Side-chain swaps in a minibinder against a DUF4142 domain-containing protein

Target, from Cytophagales (possibly one domain of the protein): MKTSTAGTLLLAACLLTACGNDAKDKAQEQNEARIDKQATAMSDDAKKEAKQVAGYMVDLFSMGLTEYELSKIALQKATNPEVRSYAQQAMNAHQQSEKSLRDAARQLNVTLPAGLSDDGEDRVSELQNTKAGTAFDIQYLKEMGTVNNKTIDLAKDLRDDAPTDQVRDIAKKILADDNTHKDRAKQLKNVLE

Starting minibinder, 63 residues: SEAWNERRGVTPEQRERRRGDPLFRAQLELFFAIMNYDSGEEPEKNLARVQDVIRRIEEYEAQ

Backbone model:
């Protein structure tokens, strides 16, 4: 006797519609729908690759928003002057990469996230709730290191799969900047621990 | 070695073949150029971009 088909569909529908309001996921859903609608003459492989490129851009932009918001908190709460300088540098780099990603996304008709992802919101909330002091500074640098690692991996993927020189050069710049920021965060964290 | 990235169902072998295929790369660029042209913005500039990518695809196919 076969059972549970309706139950399985309901669970899958809830997951697919995941009213997760995650800005990253909403943006990518729009991109994938647009790609599916307009790419009737393209192979399935080309559609998958287009979705993947859009996804890398969406995720990179999302990680950049997280780095920016974490650093904005650190500018206000960090007590170590080198940590505040690091936060300012991270915010400046994000402003440059945000402009570049928005320009490329417009030219590729890729929708970018309107706000933080759920993961980004969780990281920001956790840092906001940490009392100012050396423990705050260490936690900020730890969170930045985690986000830098994810950003580096995404930037490598976008660099390797970029459909244009513009996108590839943006990915290379983010990769270089985030490697520098990762190394500096590690150095500062080691000094404070 | 870079870990398998399963983020859109593309295998490492598929990515490596596509990365090494300049015709596939140019066709992907054409897809995005057409999407941008279909947006209706800057129609003369975006049509010229589409035409340029088509020319490069034809050059690859002639090799």
């Amino acid at each position: 006797m076969k059972t549970s088909t309706a139950g399985t569909l309901l669970l899958a529908a809830c997951l697919l519609t995941a009213c997760g309001n995650d800005a990253k996921d909403k943006a990518q859903e729009q991109n994938e729908a647009r790609i599916d609608k307009q790419a009737t003459a393209m192979s399935d492989d080309a559609k998958k690759e287009a979705k993947q490129v859009a996804g890398y851009m969406v995720d990179l932009f999302s990680m950049g928003l997280t780095e920016y918001e974490l650093s904005k908190i650190a500018l206000q709460k960090a007590t170590n002057p080198e940590v505040r300088s690091y936060a300012q540098q991270a915010m400046n780099a994000h402003q440059q990469s945000e402009k570049s990603l928005r320009d490329a996304a417009r030219q590729l008709n890729v929708t970018l996230p309107a706000g933080l992802s759920d993961d980004g919101e969780d990281r920001v909330s956790e840092l906001q709730n940490t009392k100012a002091g050396t423990a705050f500074d260490i936690q900020y640098l730890k969170e930045m290191g985690t986000v830098n690692n994810k950003t580096i991996d995404l930037a490598k993927d976008l660099r390797d799969d970029a459909p244009t020189d513009q996108v590839r050069d943006i990915a290379k710049k983010i990769l270089a900047d985030d490697n520098t920021h990762k190394d500096r965060a590690k150095q500062l964290k080691n000094v404070l621990e | 070695s870079e870990a398998w990235n399963e983020r859109r169902g593309v295998t490492p072998e598929q990515r490596e073949r596509r990365r090494g295929d300049p015709l596939f790369r140019a066709q992907l660029e054409l897809f995005f150029a057409i999407m941008n042209y279909d947006s209706g913005e800057e129609p003369e500039k975006n049509l010229a971009r589409v035409q340029d990518v088509i020319r490069r695809i034809e050059e690859y196919e002639a090799q």

The site was a mostly helical face of the target. Binder helix 3 laid F24, L28, F31, F32 and M35 across a largely nonpolar patch that included target I35, M42, A46, A50, V53, L108 and P163. Arginines on binder helix 2 paired with the target's acidic E49, D157, D160 and D161, and helix 1 reached target E32 and Q52. All structures and outcomes here were predicted by a model, and none was measured.

Round 1 tried E29Y, which was predicted to be deleterious. The glutamate, on binder helix 3, had rested against target T164. The variant could not be placed reliably on the target, so no new contacts were available to explain the loss. The starting design remained the baseline.

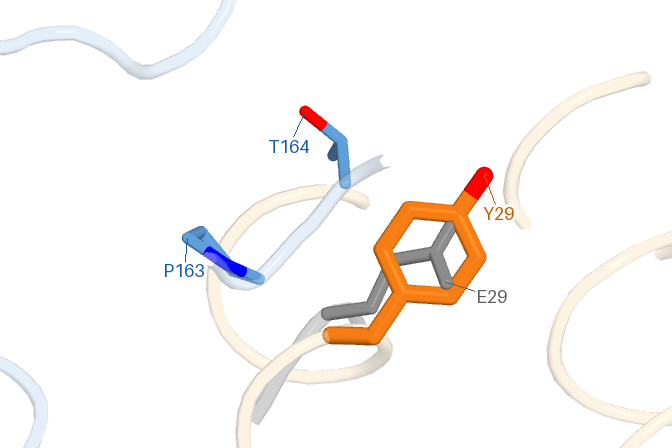
E29Y near target P163 and T164, with the old side chain in gray, the new one in orange and target residues in blue. Each close-up shows one of several predicted models, with close polar atoms joined by dashes; a bond that most other predictions lack is treated as absent in the text.

Round 2, M35L, was neutral in the prediction. Leucine kept methionine's contacts with target R34 and Q38 and the backbone hydrogen bond to N109, but no longer leaned on I35 or N109. The extra reach of methionine seemed dispensable. The baseline did not change.

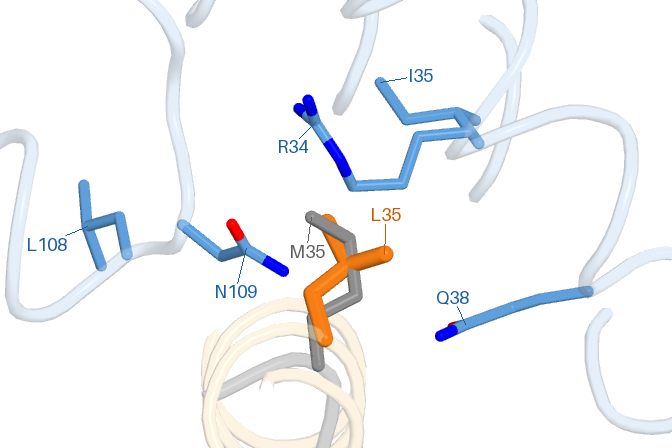
M35L beside target R34, I35, Q38 and N109.

In round 3, F31W+R49E came out behind in the prediction and was dropped. Binder F31 had nestled among target I35, Q38, A39, M42 and A50, while R49, on helix 4, had no consistent partner. Tryptophan may have been too bulky for that space, but the model gave no trustworthy placement, and neither swap was tested alone.

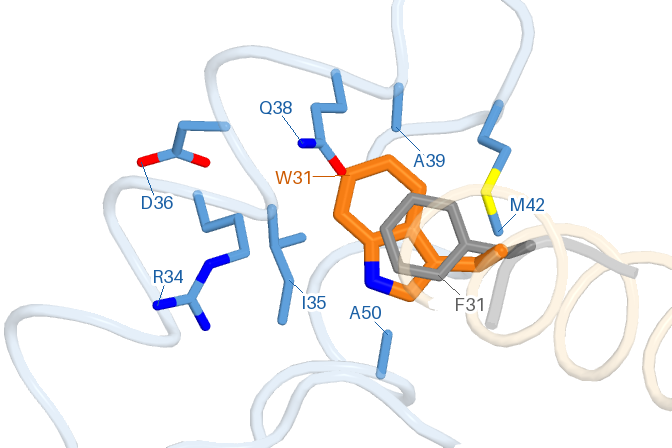
F31W among target I35, Q38, A39, M42 and A50.

Round 4 brought R8F and a large predicted gain. The arginine on helix 1 had formed a salt bridge with target E32 and touched Q52. Phenylalanine lay against target K48, K51 and Q52, polar residues whose carbon stems can cradle an aromatic ring. Binder R7 took over the bridge to E32 and binder W4 met target Q28 and D59, although binder V10 lost Q52. The ring probably seated the whole helix better. R8F entered the baseline.

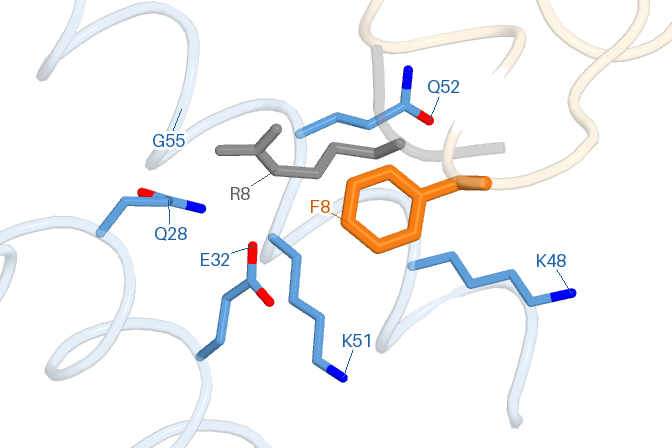
R8F with target E32, K48, K51 and Q52.

Round 5, W4R+D38T, was predicted to impair binding severely and was not kept. Binder W4 had covered target Q28, G55, Y56 and D59, with a hydrogen bond to D59. Arginine formed a salt bridge there but gave up Q28. Binder position 38 only grazed target Q38 with either residue, and binder F31 lost its contact with Q38. Removing the broad indole ring was a plausible cost, though this round could not separate the swaps.

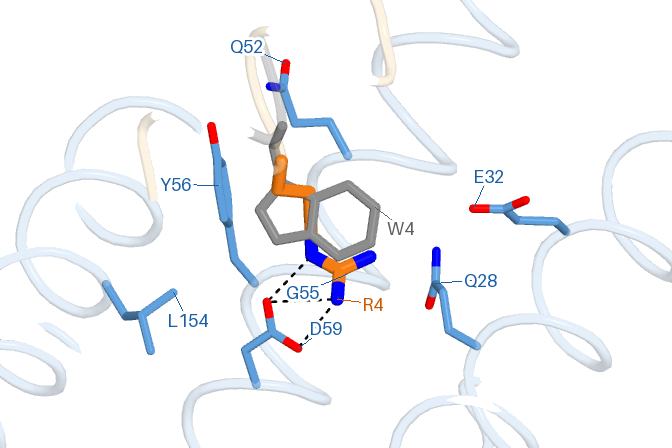
W4R with target Q28, G55, Y56 and D59.

Round 6 tested E29D+M35G, a predicted loss. The shorter aspartate only skimmed target P163 and T164. Glycine gave up methionine's packing against target R34, I35, Q38 and N109, along with the backbone hydrogen bond. Glycine also tends to destabilize helices, but either swap could have contributed. The baseline stood.

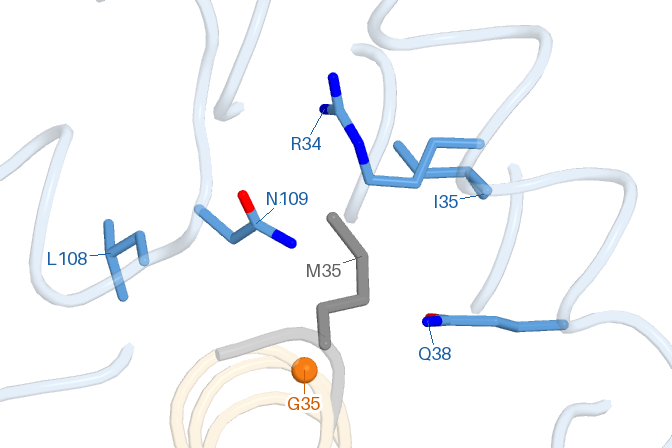
M35G beside target R34, I35, Q38 and N109.

In round 7, L28V+M35L was predicted to improve binding. At binder position 28, leucine had touched target E49, A50 and P163, whereas valine touched A46 and E49. L35 behaved as in round 2. Elsewhere on helix 3, L30 reached target M42 and I34 reached target Q38, while R25 lost a hydrogen bond to the backbone of target A162. Since M35L alone had been neutral on an earlier baseline, valine was the likelier cause, perhaps letting the helix settle closer. Both swaps were carried forward.

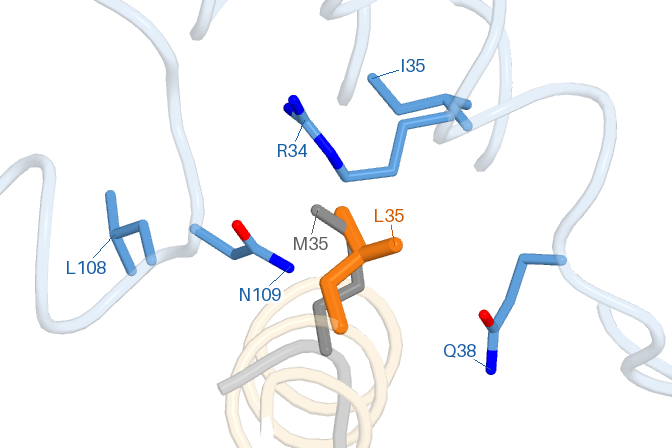
M35L with target R34, Q38, L108 and N109.

Round 8, N5E+R49N, gave a large predicted loss and was discarded. Binder N5 had hydrogen-bonded to target Q52, but glutamate ended up near target D157, where like charges would be expected to repel. Binder position 49 lost a faint contact with target Q107, and binder E29 came away from target P163. Repulsion was a reasonable suspect, although a cost from R49N could not be excluded.

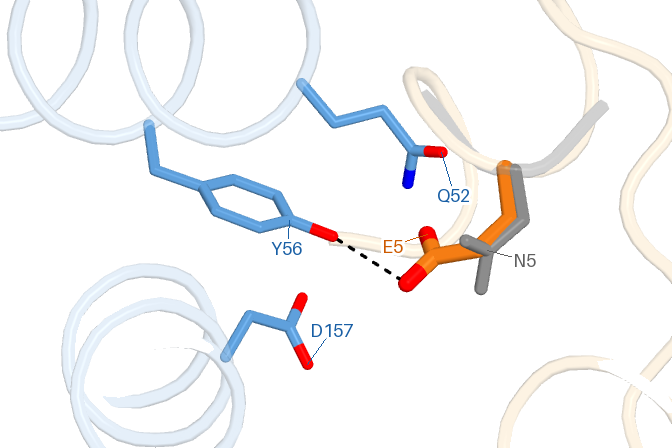
N5E near target Q52, Y56 and D157.

Round 9 paired L35Y+N36H, which was predicted to be deleterious. Tyrosine made hydrogen bonds to target Q38 and the R34 backbone but lost the backbone bond to N109. Histidine stayed against target Q107 without asparagine's bond to its backbone. Binder L30 and I34 lost the contacts gained in round 7, suggesting that the larger side chains disturbed the seating of helix 3. Neither swap was kept.

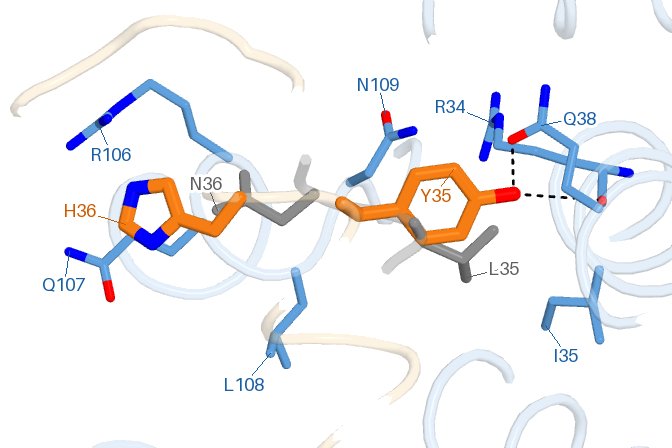
L35Y+N36H with target R34, Q38, Q107 and N109.

In round 10, F31V came out ahead in the prediction. Valine kept target I35, M42 and A50, released Q38 and K47, and picked up A46. Its neighbours adjusted: binder I34 moved from target Q38 to M42, L35 reached target I35, D38 met target Q38, and V28 let go of target A46. A compact nonpolar residue apparently fitted this patch better than a ring. F31V joined the baseline.

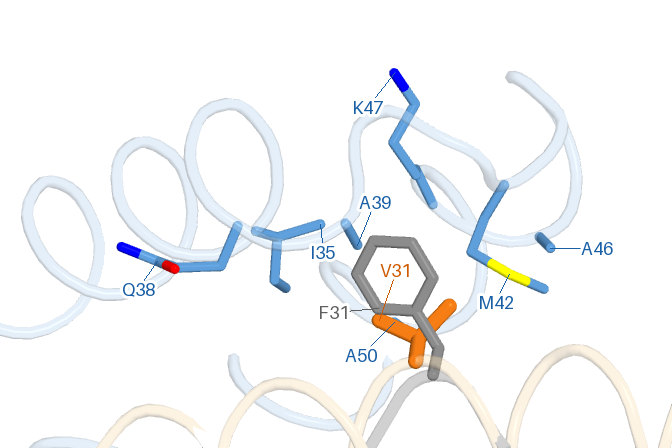
F31V among target I35, M42, A46 and A50.

Round 11, Q27F+D38K, made no appreciable difference to predicted binding. Phenylalanine firmed up glutamine's marginal contact with target M42, and lysine lay against target Q38 as aspartate had. Binder R19 gained a salt bridge to target D157, while L35 lost target Q38. The added nonpolar contact brought no net benefit in this pairing, and the baseline stayed.

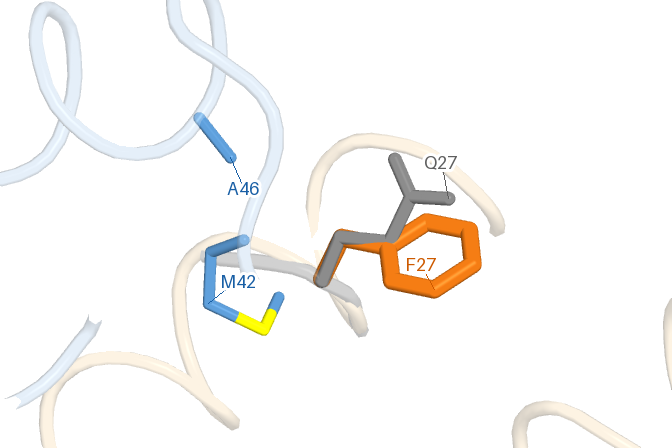
Q27F next to target M42 and A46.

Round 12 tried R15N, which was predicted to be neutral. The arginine on helix 2 had formed salt bridges with target D157 and D161, whereas asparagine scarcely reached D161. Binder R19 picked up a bridge to D157 and contact with D161, which may have compensated. The baseline retained R15.

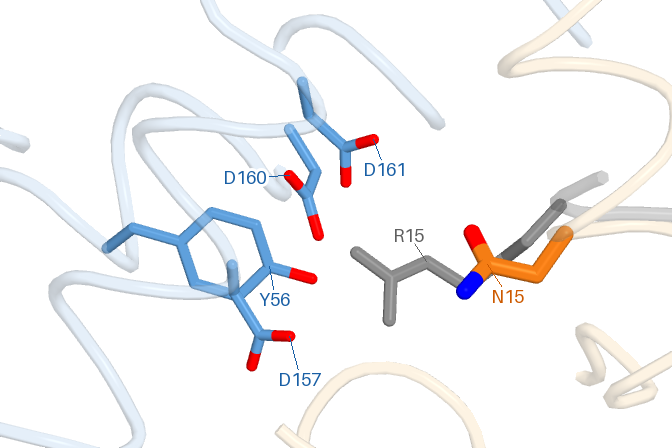
R15N near target D157, D160 and D161.

In round 13, W4R alone was predicted to impair binding. As in round 5, arginine kept target G55 and Y56 and paired with D59, but lost Q28. A salt bridge apparently could not replace a flat ring lying over the surface left open by a glycine. The loss was smaller than in round 5, though the baselines differed too. W4 stayed.

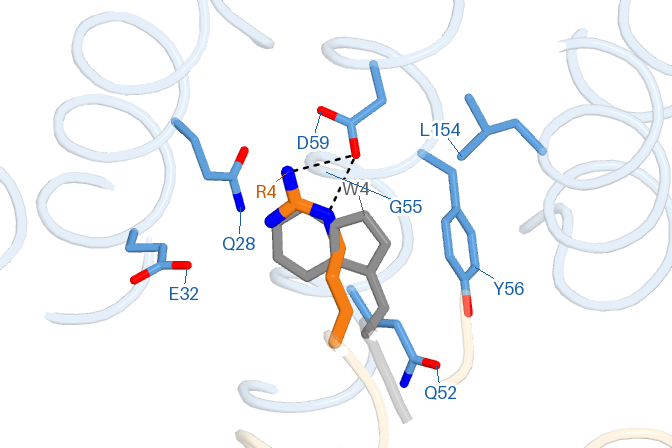
W4R beside target Q28, G55, Y56 and D59.

Round 14, F8I+F32M, fell far behind in the prediction and was set aside. Isoleucine lost target K51 and only brushed K48 and Q52, and binder W4 came away from target D59. Methionine kept target A50, V53 and L108 but missed V110 and P163, which F32 had also covered. Both sites seemed less well filled without a ring, though each swap's share was unknown.

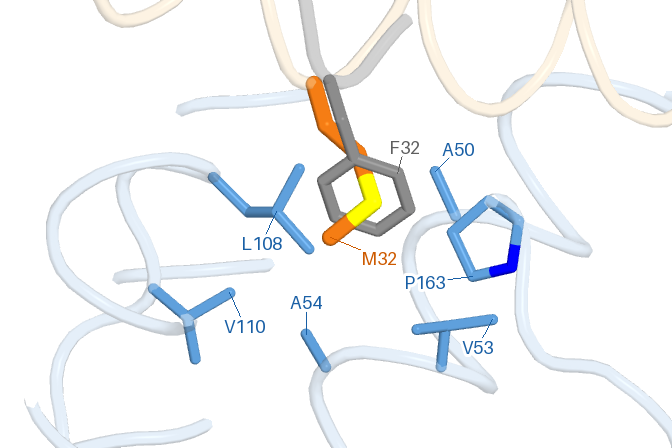
F32M among target A50, V53, L108, V110 and P163.

Round 15 tested S1A+R18M, predicted to be strongly deleterious. Binder S1 had made a backbone hydrogen bond to target D157, and R18 a salt bridge to target D45. Both vanished as the binder shifted on the target, leaving alanine without a regular partner and methionine against target V191. Binder W4 and F8 also lost part of their packing. Either polar contact may have helped hold the original orientation. The baseline was unchanged.

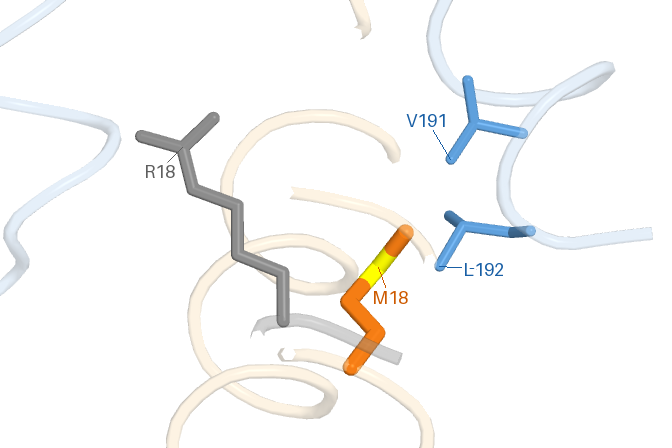
R18M near target V191 and L192, with the old binder laid onto the new pose.

In round 16, N5D+N36A was predicted to be beneficial. Aspartate kept the hydrogen bond to target Q52, unlike the longer glutamate of round 8. Alanine gave up the bond to the target Q107 backbone and sat only lightly near Q107, L108 and N109. Binder W4 gained target Q52, and R15 traded target D157 for E49 and Q52. This rearrangement may have helped, but the swapped residues' own contacts did not explain the gain. The pair became part of the baseline.

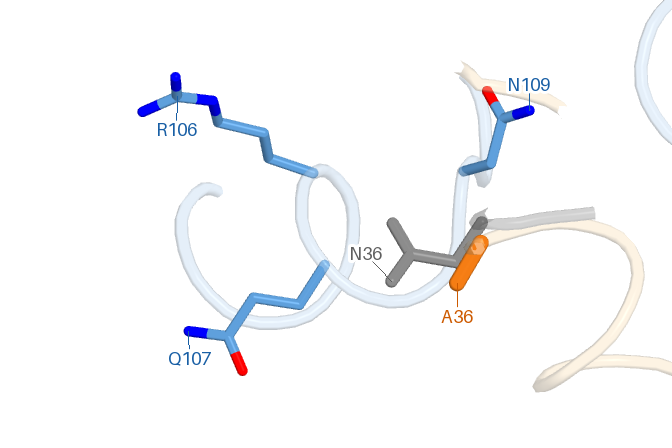
N36A beside target R106, Q107 and N109.

Round 17, R18N+L35V, came out level in the prediction and was not adopted. Asparagine lost the salt bridges to target D45 and E49. Valine kept leucine's contacts with target R34 and I35 and the backbone bond to N109, and added packing against N109. Unless the swaps offset each other, the charge at binder position 18 was dispensable, so its removal alone would be a doubtful explanation for round 15.

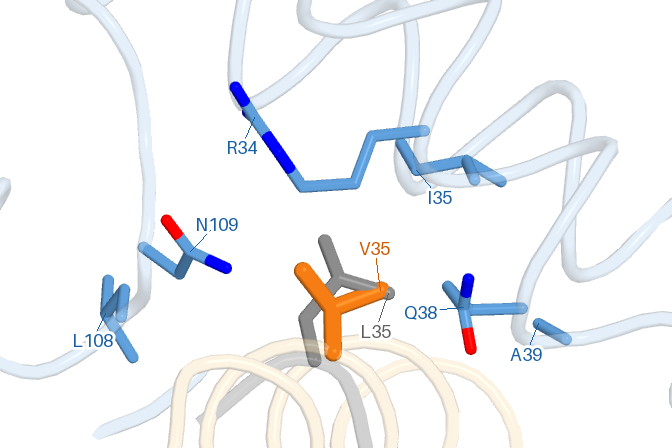
L35V with target R34, I35, Q38 and N109.

The best design was the round 16 baseline, N5D+R8F+L28V+F31V+M35L+N36A, which had a confidently modelled interface and was predicted to be far ahead of the start: SEAWDERFGVTPEQRERRRGDPLFRAQVELVFAILAYDSGEEPEKNLARVQDVIRRIEEYEAQ

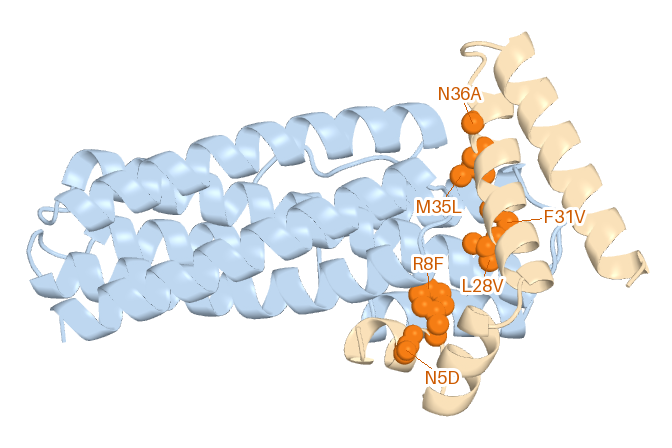
The whole final complex, with the target in pale blue, the binder in pale orange and side chains that differ from the start as orange spheres.

Against this target, the predictions favored two aromatic residues on binder helix 1: W4 over target G55, Y56 and D59, and F8 against target K48, K51 and Q52. Arginine did worse at both positions despite forming salt bridges. On helix 3 they favored compact nonpolar residues at 31 and probably 28, near target A50, flanked by F24 on target D45, A46 and E49 and by F32 among target V53, L108, V110 and P163. Binder position 35 accepted methionine, leucine or valine, each keeping the backbone bond to target N109. Binder R15, R18, R19 and R25 matched the target's acidic residues, though designs with asparagine at 15 or 18 held level.

The choices to avoid, on these predictions, were arginine at binder position 4 or 8 and tyrosine at 29. Paired swaps cast less certain doubt on glutamate at 5, isoleucine at 8, tryptophan at 31, methionine at 32, glycine or tyrosine at 35, S1A+R18M and replacement of R49. Overall, the predictions favored side chains sized to their patch of the target, with rings on helix 1 and small nonpolar residues in the middle of helix 3.